The binder covered a patch of helix and adjoining loops, partly nonpolar and partly charged, on methylated-DNA--[protein]-cysteine S-methyltransferase from Methanothrix. All structures and effects on binding described here came from computation, not experiment.

Target sequence: MTKGAFVTALDLYIIVECSGQKVKRIYLSQGSPDEPSHLAERIAAHLEKGAPCPSPDLDISRSTDFQKRVYSVVRGIGRGKTLTYGEVAFLAQCPKGARAVGSAMATNPFAILVPCHRVVARKGLGGFAWGLEVKERMLALERNDAAEMTK

The starting binder, a nanobody numbered sequentially along its chain: QVQLAESGGGLVQAGGSLRLSCAASGRTDSIIGMGWFRQAPGKERDFVAGILSKTGRTYYADSVKGRFTITRDNYKNTLYLQMDSLKPEDTAVYYCKGYRIGPFTRGLTSVWGQGTLVTVSS

In silico complex, binder last:
Amino acid sequence: MTKGAFVTALDLYIIVECSGQKVKRIYLSQGSPDEPSHLAERIAAHLEKGAPCPSPDLDISRSTDFQKRVYSVVRGIGRGKTLTYGEVAFLAQCPKGARAVGSAMATNPFAILVPCHRVVARKGLGGFAWGLEVKERMLALERNDAAEMTK
Amino acid sequence: QVQLAESGGGLVQAGGSLRLSCAASGRTDSIIGMGWFRQAPGKERDFVAGILSKTGRTYYADSVKGRFTITRDNYKNTLYLQMDSLKPEDTAVYYCKGYRIGPFTRGLTSVWGQGTLVTVSS
């Protein structure tokens, strides 16, 4: 039984998996969920329209100490902003760990709420678990908001 | 917000020394880290050295370890880069970068200075 919401701008679904009161996993899928999710609808609104980002409890019990530091830095990257893998590694107190940051982003269990799409290479987008076209679309949505705010 | 101003660049012969400064002004209490980057002609902007505000821990690119020293004066809100044993390959525009967390949004942002040119002649 999957729960989620459609993201029109990406032509994909957000799927949310919970255990009790905590979120275990958030990911993107072409497959339609079995039921709607209020949390997924809020995440979709945040991504597409800049609505307030929901702050559910995330189950980070399976994350290493390094992954937790990386996620903390990445969660701080604001909409319409980016950091490089090397910068994230530096701020997570492991400056030679850019490759390890890349691995942490590839296995990020909390798409969008830990905004790994905002972590980029020095030249180009780097990688993304759901493909670079989706990463580019997500960043473009956020850049349009930033440009509108500065006008 | 926060403004950064680099100074101290110039022409120096190989083997010489130079000290760069980066004065921070504005809302500097929100800075969680600072660093130096450099961009040689035709190349991308590369990390040189960084310092974390909370711990004071410093980090260096392999190419500058043992030759460059990053320090910060908390009273003057000024970041320094002491560059010793300079080589022609150190020639670049050097940029100061600050990382900050906003008080209301808790969002992580960064700011760049405008750069200072360092030329190392052989």

Every replacement was made in the binder, and each variant was compared with its parent, the best design up to that point.

## Variant 1: positions 51 and 99

Swapping isoleucine 51 to valine and tyrosine 99 to histidine left a much weaker predicted binder, with no reliable placement on the target. In CDR2, Ile51 had only grazed the target's Phe90. In CDR3, Tyr99 had hydrogen-bonded to the target's Glu87 and lain against Phe90 and Leu91. The smaller histidine may have been unable to do both jobs.

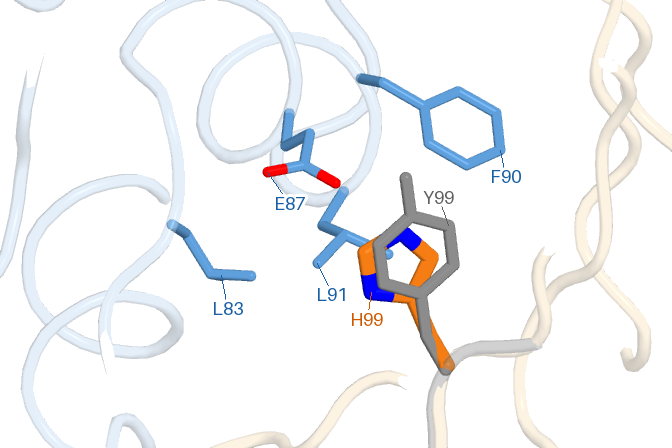
Tyrosine 99 to histidine, overlaid on the parent's pose near Glu87, Phe90 and Leu91, with the old side chain gray, the new one orange and target residues blue. Dashes in these pictures mark polar contacts in a single prediction; some don't hold up in repeat predictions, and the text doesn't count them.

## Variant 2: positions 52 and 59

The predicted outcome of leucine 52 to isoleucine with tyrosine 59 to isoleucine was a large loss. Both original CDR2 residues had rested on the target's Phe90 and Gln93, and Tyr59 also reached Pro95. The variant could not be positioned with confidence, perhaps because isoleucine lacks tyrosine's broad, flat face.

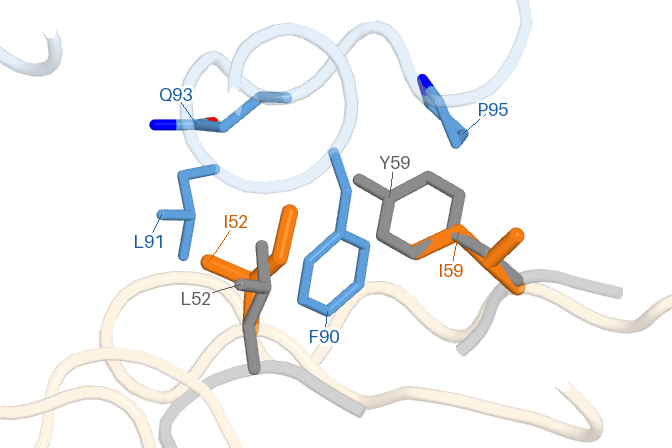
Leucine 52 and tyrosine 59, each changed to isoleucine, beside target Phe90, Gln93 and Pro95.

## Variant 3: positions 97 and 106

With lysine 97 to arginine and arginine 106 to isoleucine, both in CDR3, expected binding was far weaker than the parent's, and no dependable pose emerged. Lys97 had formed a salt bridge with the target's Glu87, while Arg106 skimmed Gly76. Arginine retains the charge at 97, so its bulkier tip or the change at 106 may have been responsible.

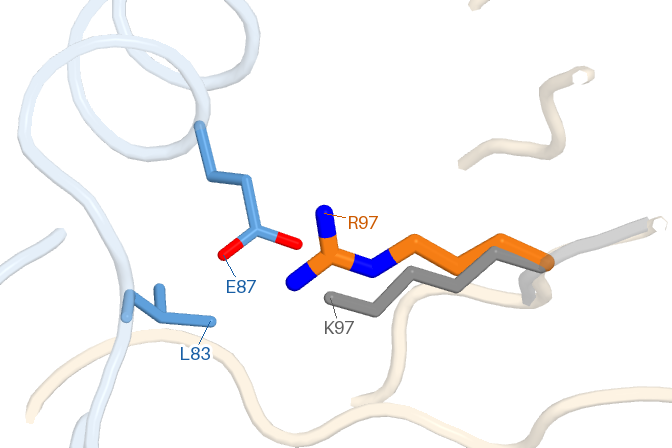
Lysine 97 to arginine, overlaid on the parent's pose near target Leu83 and Glu87.

## Variant 4: positions 57 and 99

Changing arginine 57 to tyrosine and tyrosine 99 to arginine greatly weakened predicted binding and left the placement unresolved. In CDR2, Arg57 had only brushed the target's Gln93. Arginine at 99 could in principle pair with the target's Glu87, but probably substituted poorly for a ring against Phe90 and Leu91.

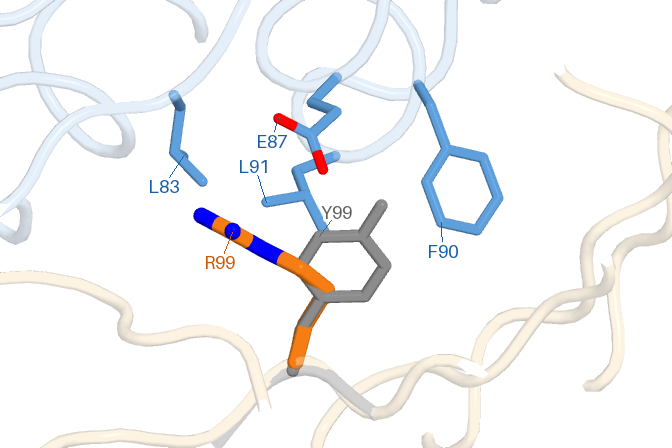
Tyrosine 99 to arginine, overlaid on the parent's pose near target Glu87, Phe90 and Leu91.

## Variant 5: positions 33 and 52

The computed outcome of glycine 33 to alanine with leucine 52 to isoleucine was an improvement, and this became the parent. In CDR1, Gly33 had made no consistent contact, whereas alanine's methyl group met the target's Phe90, plausibly filling a small gap. Ile52 kept leucine's contacts with Phe90 and Gln93, which cast suspicion on position 59 in variant 2.

The interface shifted elsewhere too. The binder's framework residues Phe37 and Phe47 gained contacts with the target's Glu87 and Phe90, respectively, while its Tyr59 left Pro95. The target's Lys96 lost both a salt bridge to the binder's Asp62 and a potentially repulsive neighbor, the binder's Lys65.

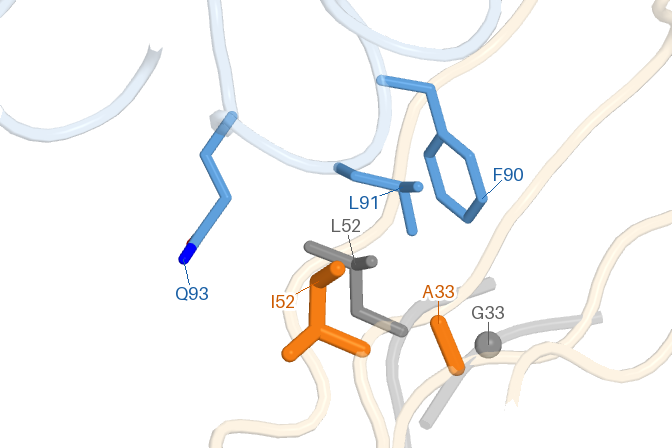
Glycine 33 to alanine and leucine 52 to isoleucine beside target Phe90, Leu91 and Gln93.

## Variant 6: positions 57 and 107

For arginine 57 to asparagine with glycine 107 to aspartate, expected binding fell far below the new parent's, with no credible pose. Arg57 had lightly touched the target's Gln93, and Gly107 in CDR3 its Gly76. Such marginal contacts did not explain the loss.

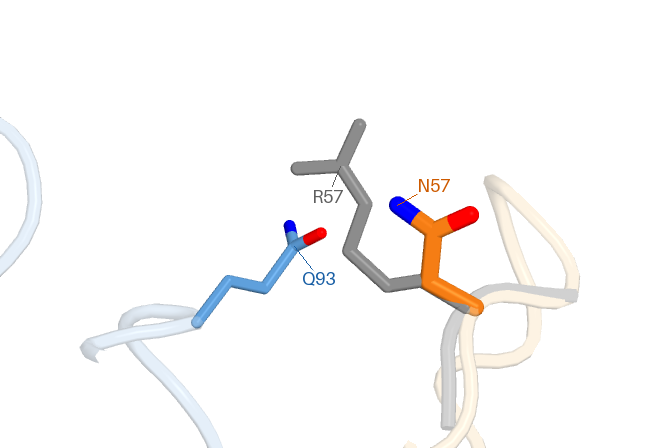
Arginine 57 to asparagine, overlaid on the parent's pose near target Gln93.

## Variant 7: positions 52 and 109

Swapping isoleucine 52 to asparagine and threonine 109 to glycine gave a much weaker predicted binder that could not be reliably placed. Ile52 had sat against the target's Phe90 and Gln93, while Thr109 had no lasting contact. A polar amide probably suited the Phe90 ring poorly, though glycine may also have loosened CDR3.

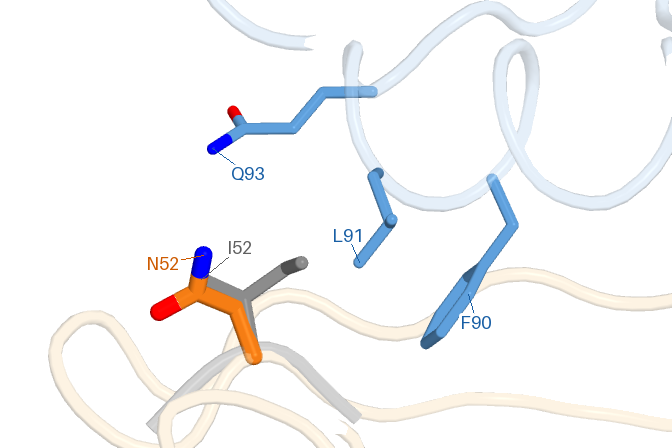
Isoleucine 52 to asparagine beside target Phe90, Leu91 and Gln93.

## Variant 8: positions 99 and 108

The modelled result of tyrosine 99 to histidine with leucine 108 to glutamate was a large loss, with no trustworthy pose. Besides giving up Tyr99's ring and hydroxyl, this altered Leu108 in CDR3, which had lain against the target's Gly76 and shared a backbone hydrogen bond with it. Glutamate would bring a charge into largely nonpolar surroundings, a likely penalty.

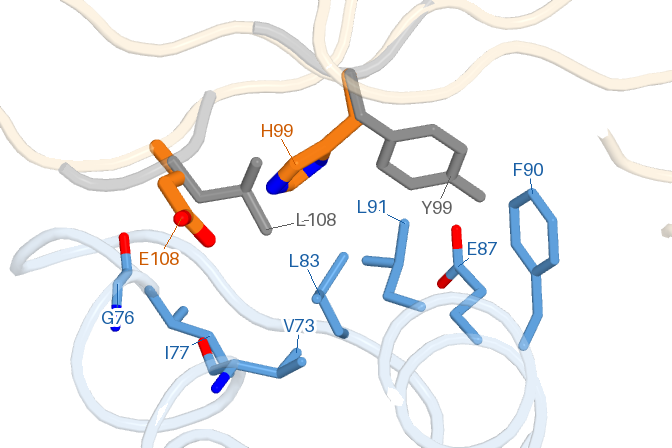
Tyrosine 99 to histidine and leucine 108 to glutamate, overlaid on the parent's pose near target Gly76, Leu83, Glu87 and Phe90.

## Variant 9: positions 50 and 108

With glycine 50 to proline and leucine 108 to methionine, expected binding was far weaker and the pose uncertain. Gly50 had just reached the target's Phe90. Methionine preserved the nonpolar character of the residue facing the target's Gly76, so proline, which restricts the backbone and might distort CDR2, was the likelier cause.

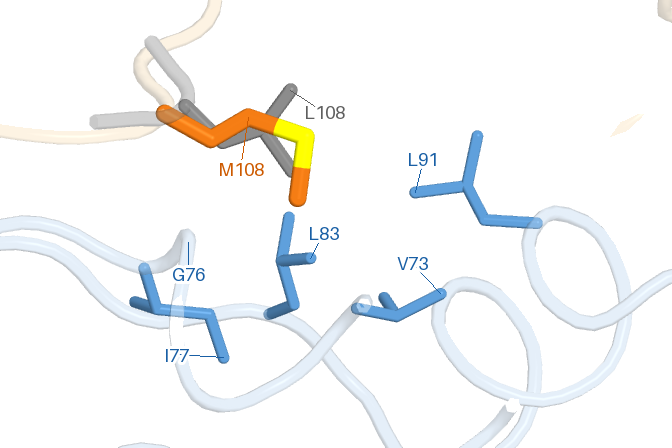
Leucine 108 to methionine beside target Gly76, Ile77, Leu83 and Leu91.

## Variant 10: positions 57 and 108

Changing arginine 57 to lysine and leucine 108 to phenylalanine left a weaker predicted binder. Lys57 grazed the target's Gln93 as arginine had. Phe108 kept the backbone hydrogen bond and contact with the target's Gly76, and added Ile77, Leu83 and Leu91. More contact need not mean a better fit, and the cause of the decline remained unclear.

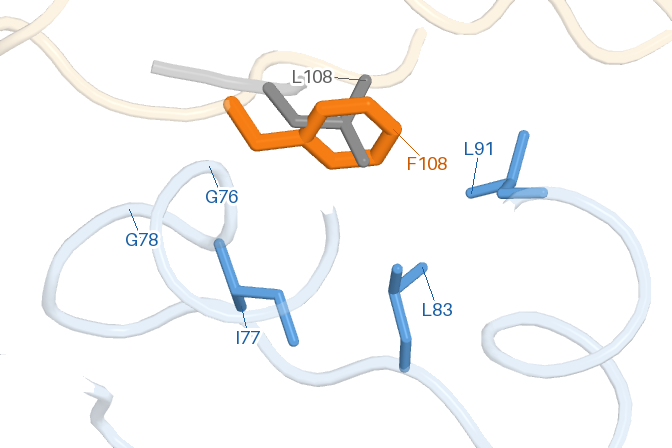
Leucine 108 to phenylalanine beside target Gly76, Ile77, Leu83 and Leu91.

## Variant 11: positions 97 and 107

The predicted effect of lysine 97 to serine with glycine 107 to asparagine was a large loss, and the placement became unreliable. Gly107 had scarcely met the target's Gly76. Serine, short and uncharged, could not reproduce Lys97's salt bridge to the target's Glu87, a plausible reason for the drop.

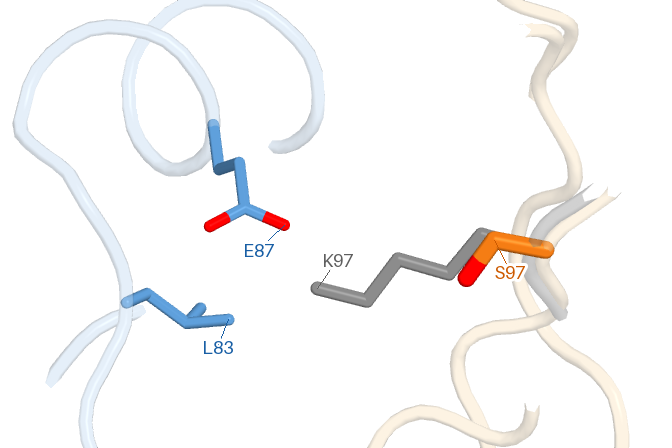
Lysine 97 to serine, overlaid on the parent's pose near target Leu83 and Glu87.

## Variant 12: positions 102 and 107

For glycine 102 to asparagine with glycine 107 to aspartate, expected binding was far stronger, and this became the parent. The contacts offered no explanation: position 102 still had no consistent partner, and Asp107 only skimmed the target's Gly76, as glycine had. Replacing two flexible glycines may have steadied CDR3. Asp107 had also appeared in variant 6, so its effect evidently depended on, or was outweighed by, the accompanying change.

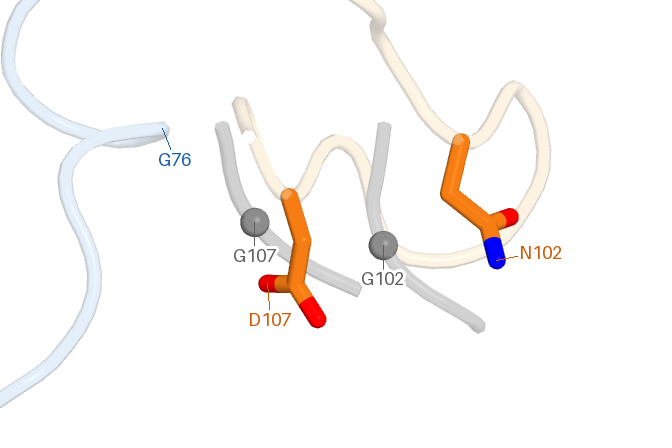
Glycine 102 to asparagine and glycine 107 to aspartate, shown with target Gly76.

## Variant 13: positions 28 and 57

Swapping threonine 28 to glycine and arginine 57 to asparagine produced a far weaker predicted binder with no settled pose. Thr28 in CDR1 had made no regular contact, and Arg57 in this parent only brushed the target's Pro95, so the contacts left the result unexplained.

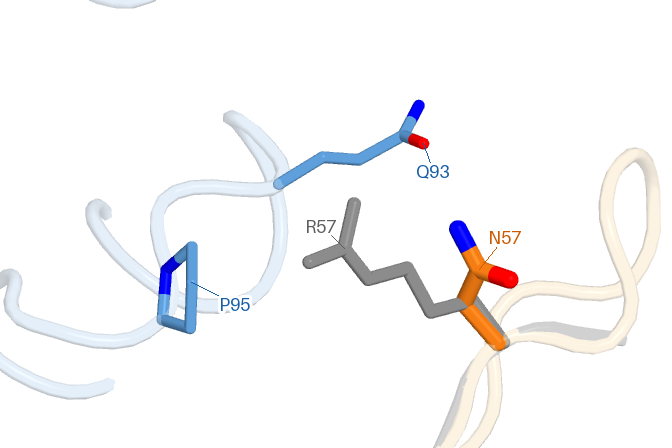
Arginine 57 to asparagine, overlaid on the parent's pose near target Gln93 and Pro95.

## Variant 14: positions 57 and 109

The computed outcome of arginine 57 to asparagine with threonine 109 to glycine was a large loss, again without a convincing placement. The original residues had only grazed the target's Pro95 and Lys81, respectively. Asn57 had now accompanied large losses with three different partners, suggesting that arginine mattered more than its contacts showed.

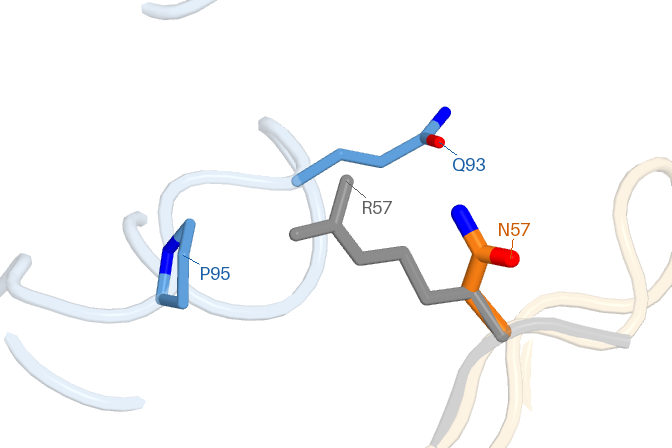
Arginine 57 to asparagine beside target Gln93 and Pro95, with the variant laid onto the parent's pose.

## Variant 15: positions 33 and 55

With alanine 33 to glycine and threonine 55 to valine, expected binding was much weaker than the parent's. Val55 in CDR2 kept threonine's slight touch on the target's Gln93, but Gly33 lost the contact with Phe90. Together with variant 5, this suggested that the methyl group was useful, although neither variant tested it alone.

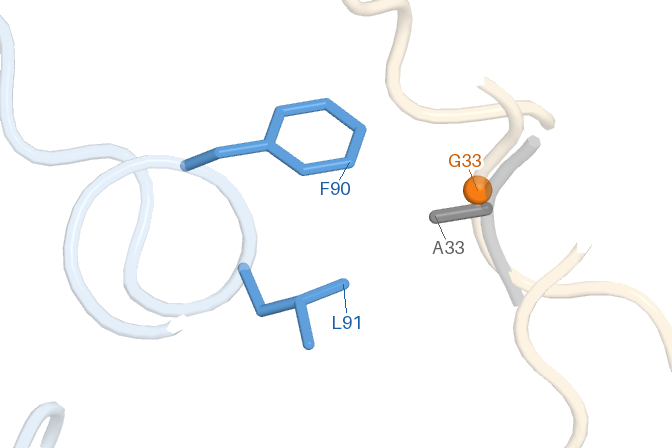
Alanine 33 to glycine beside target Phe90 and Leu91.

## Variant 16: positions 55 and 99

Changing threonine 55 to serine and tyrosine 99 to tryptophan left a weaker predicted binder. Ser55 still brushed the target's Gln93, and Trp99 retained the hydrogen bond to Glu87 and the contacts with Glu87, Phe90 and Leu91. A large ring with a hydrogen-bond donor apparently preserved the pose, but the unchanged contacts did not account for the decline.

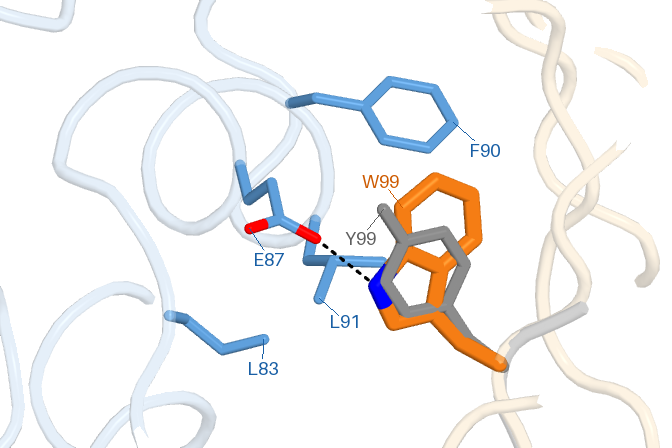
Tyrosine 99 to tryptophan beside target Glu87, Phe90 and Leu91.

## What the predictions favored

Variant 12 was the best overall, carrying glycine 33 to alanine, leucine 52 to isoleucine, glycine 102 to asparagine and glycine 107 to aspartate. Its predicted binding was far better than the starting design's, with moderate confidence in the modelled interface.

Final sequence: QVQLAESGGGLVQAGGSLRLSCAASGRTDSIIAMGWFRQAPGKERDFVAGIISKTGRTYYADSVKGRFTITRDNYKNTLYLQMDSLKPEDTAVYYCKGYRINPFTRDLTSVWGQGTLVTVSS

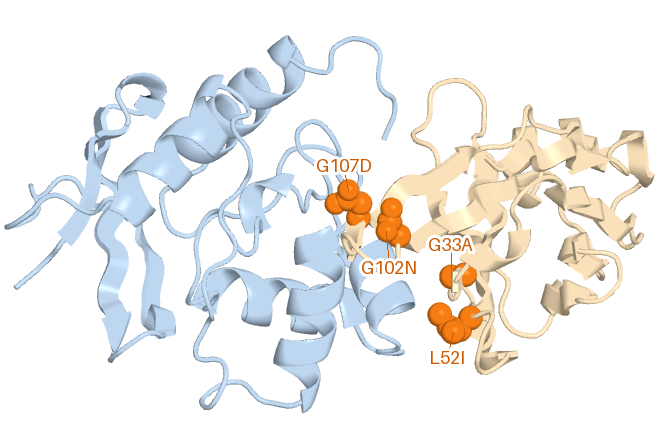
The whole final complex, with the target pale blue, the binder pale orange and side chains that differ from the start as orange spheres.

Because replacements came in pairs, preferences at single positions remained inferences. The predictions favored surrounding the target's Phe90 with nonpolar and aromatic side chains: the binder's Ala33, Phe47, Ile52, Tyr59 and Tyr99. The target's Glu87 was best served by a salt bridge from Lys97 and a hydrogen bond from Tyr99, with Phe37 alongside.

At the edges, the binder's Leu108 held the target's Gly76 through its backbone and a medium-sized nonpolar side chain, while framework Asp46 and Glu44 met the target's Arg122 and Lys123. The binder's Arg106 lay near the target's Arg75, a possible repulsion left unresolved.

The predictions also favored keeping Arg57 and the pair Asn102 and Asp107 in the binder, despite their scant contact. They argued against losing the ring at 59, the lysine at 97 or the tyrosine at 99, and against proline at 50, a polar side chain at 52, or charge or extra bulk at 108.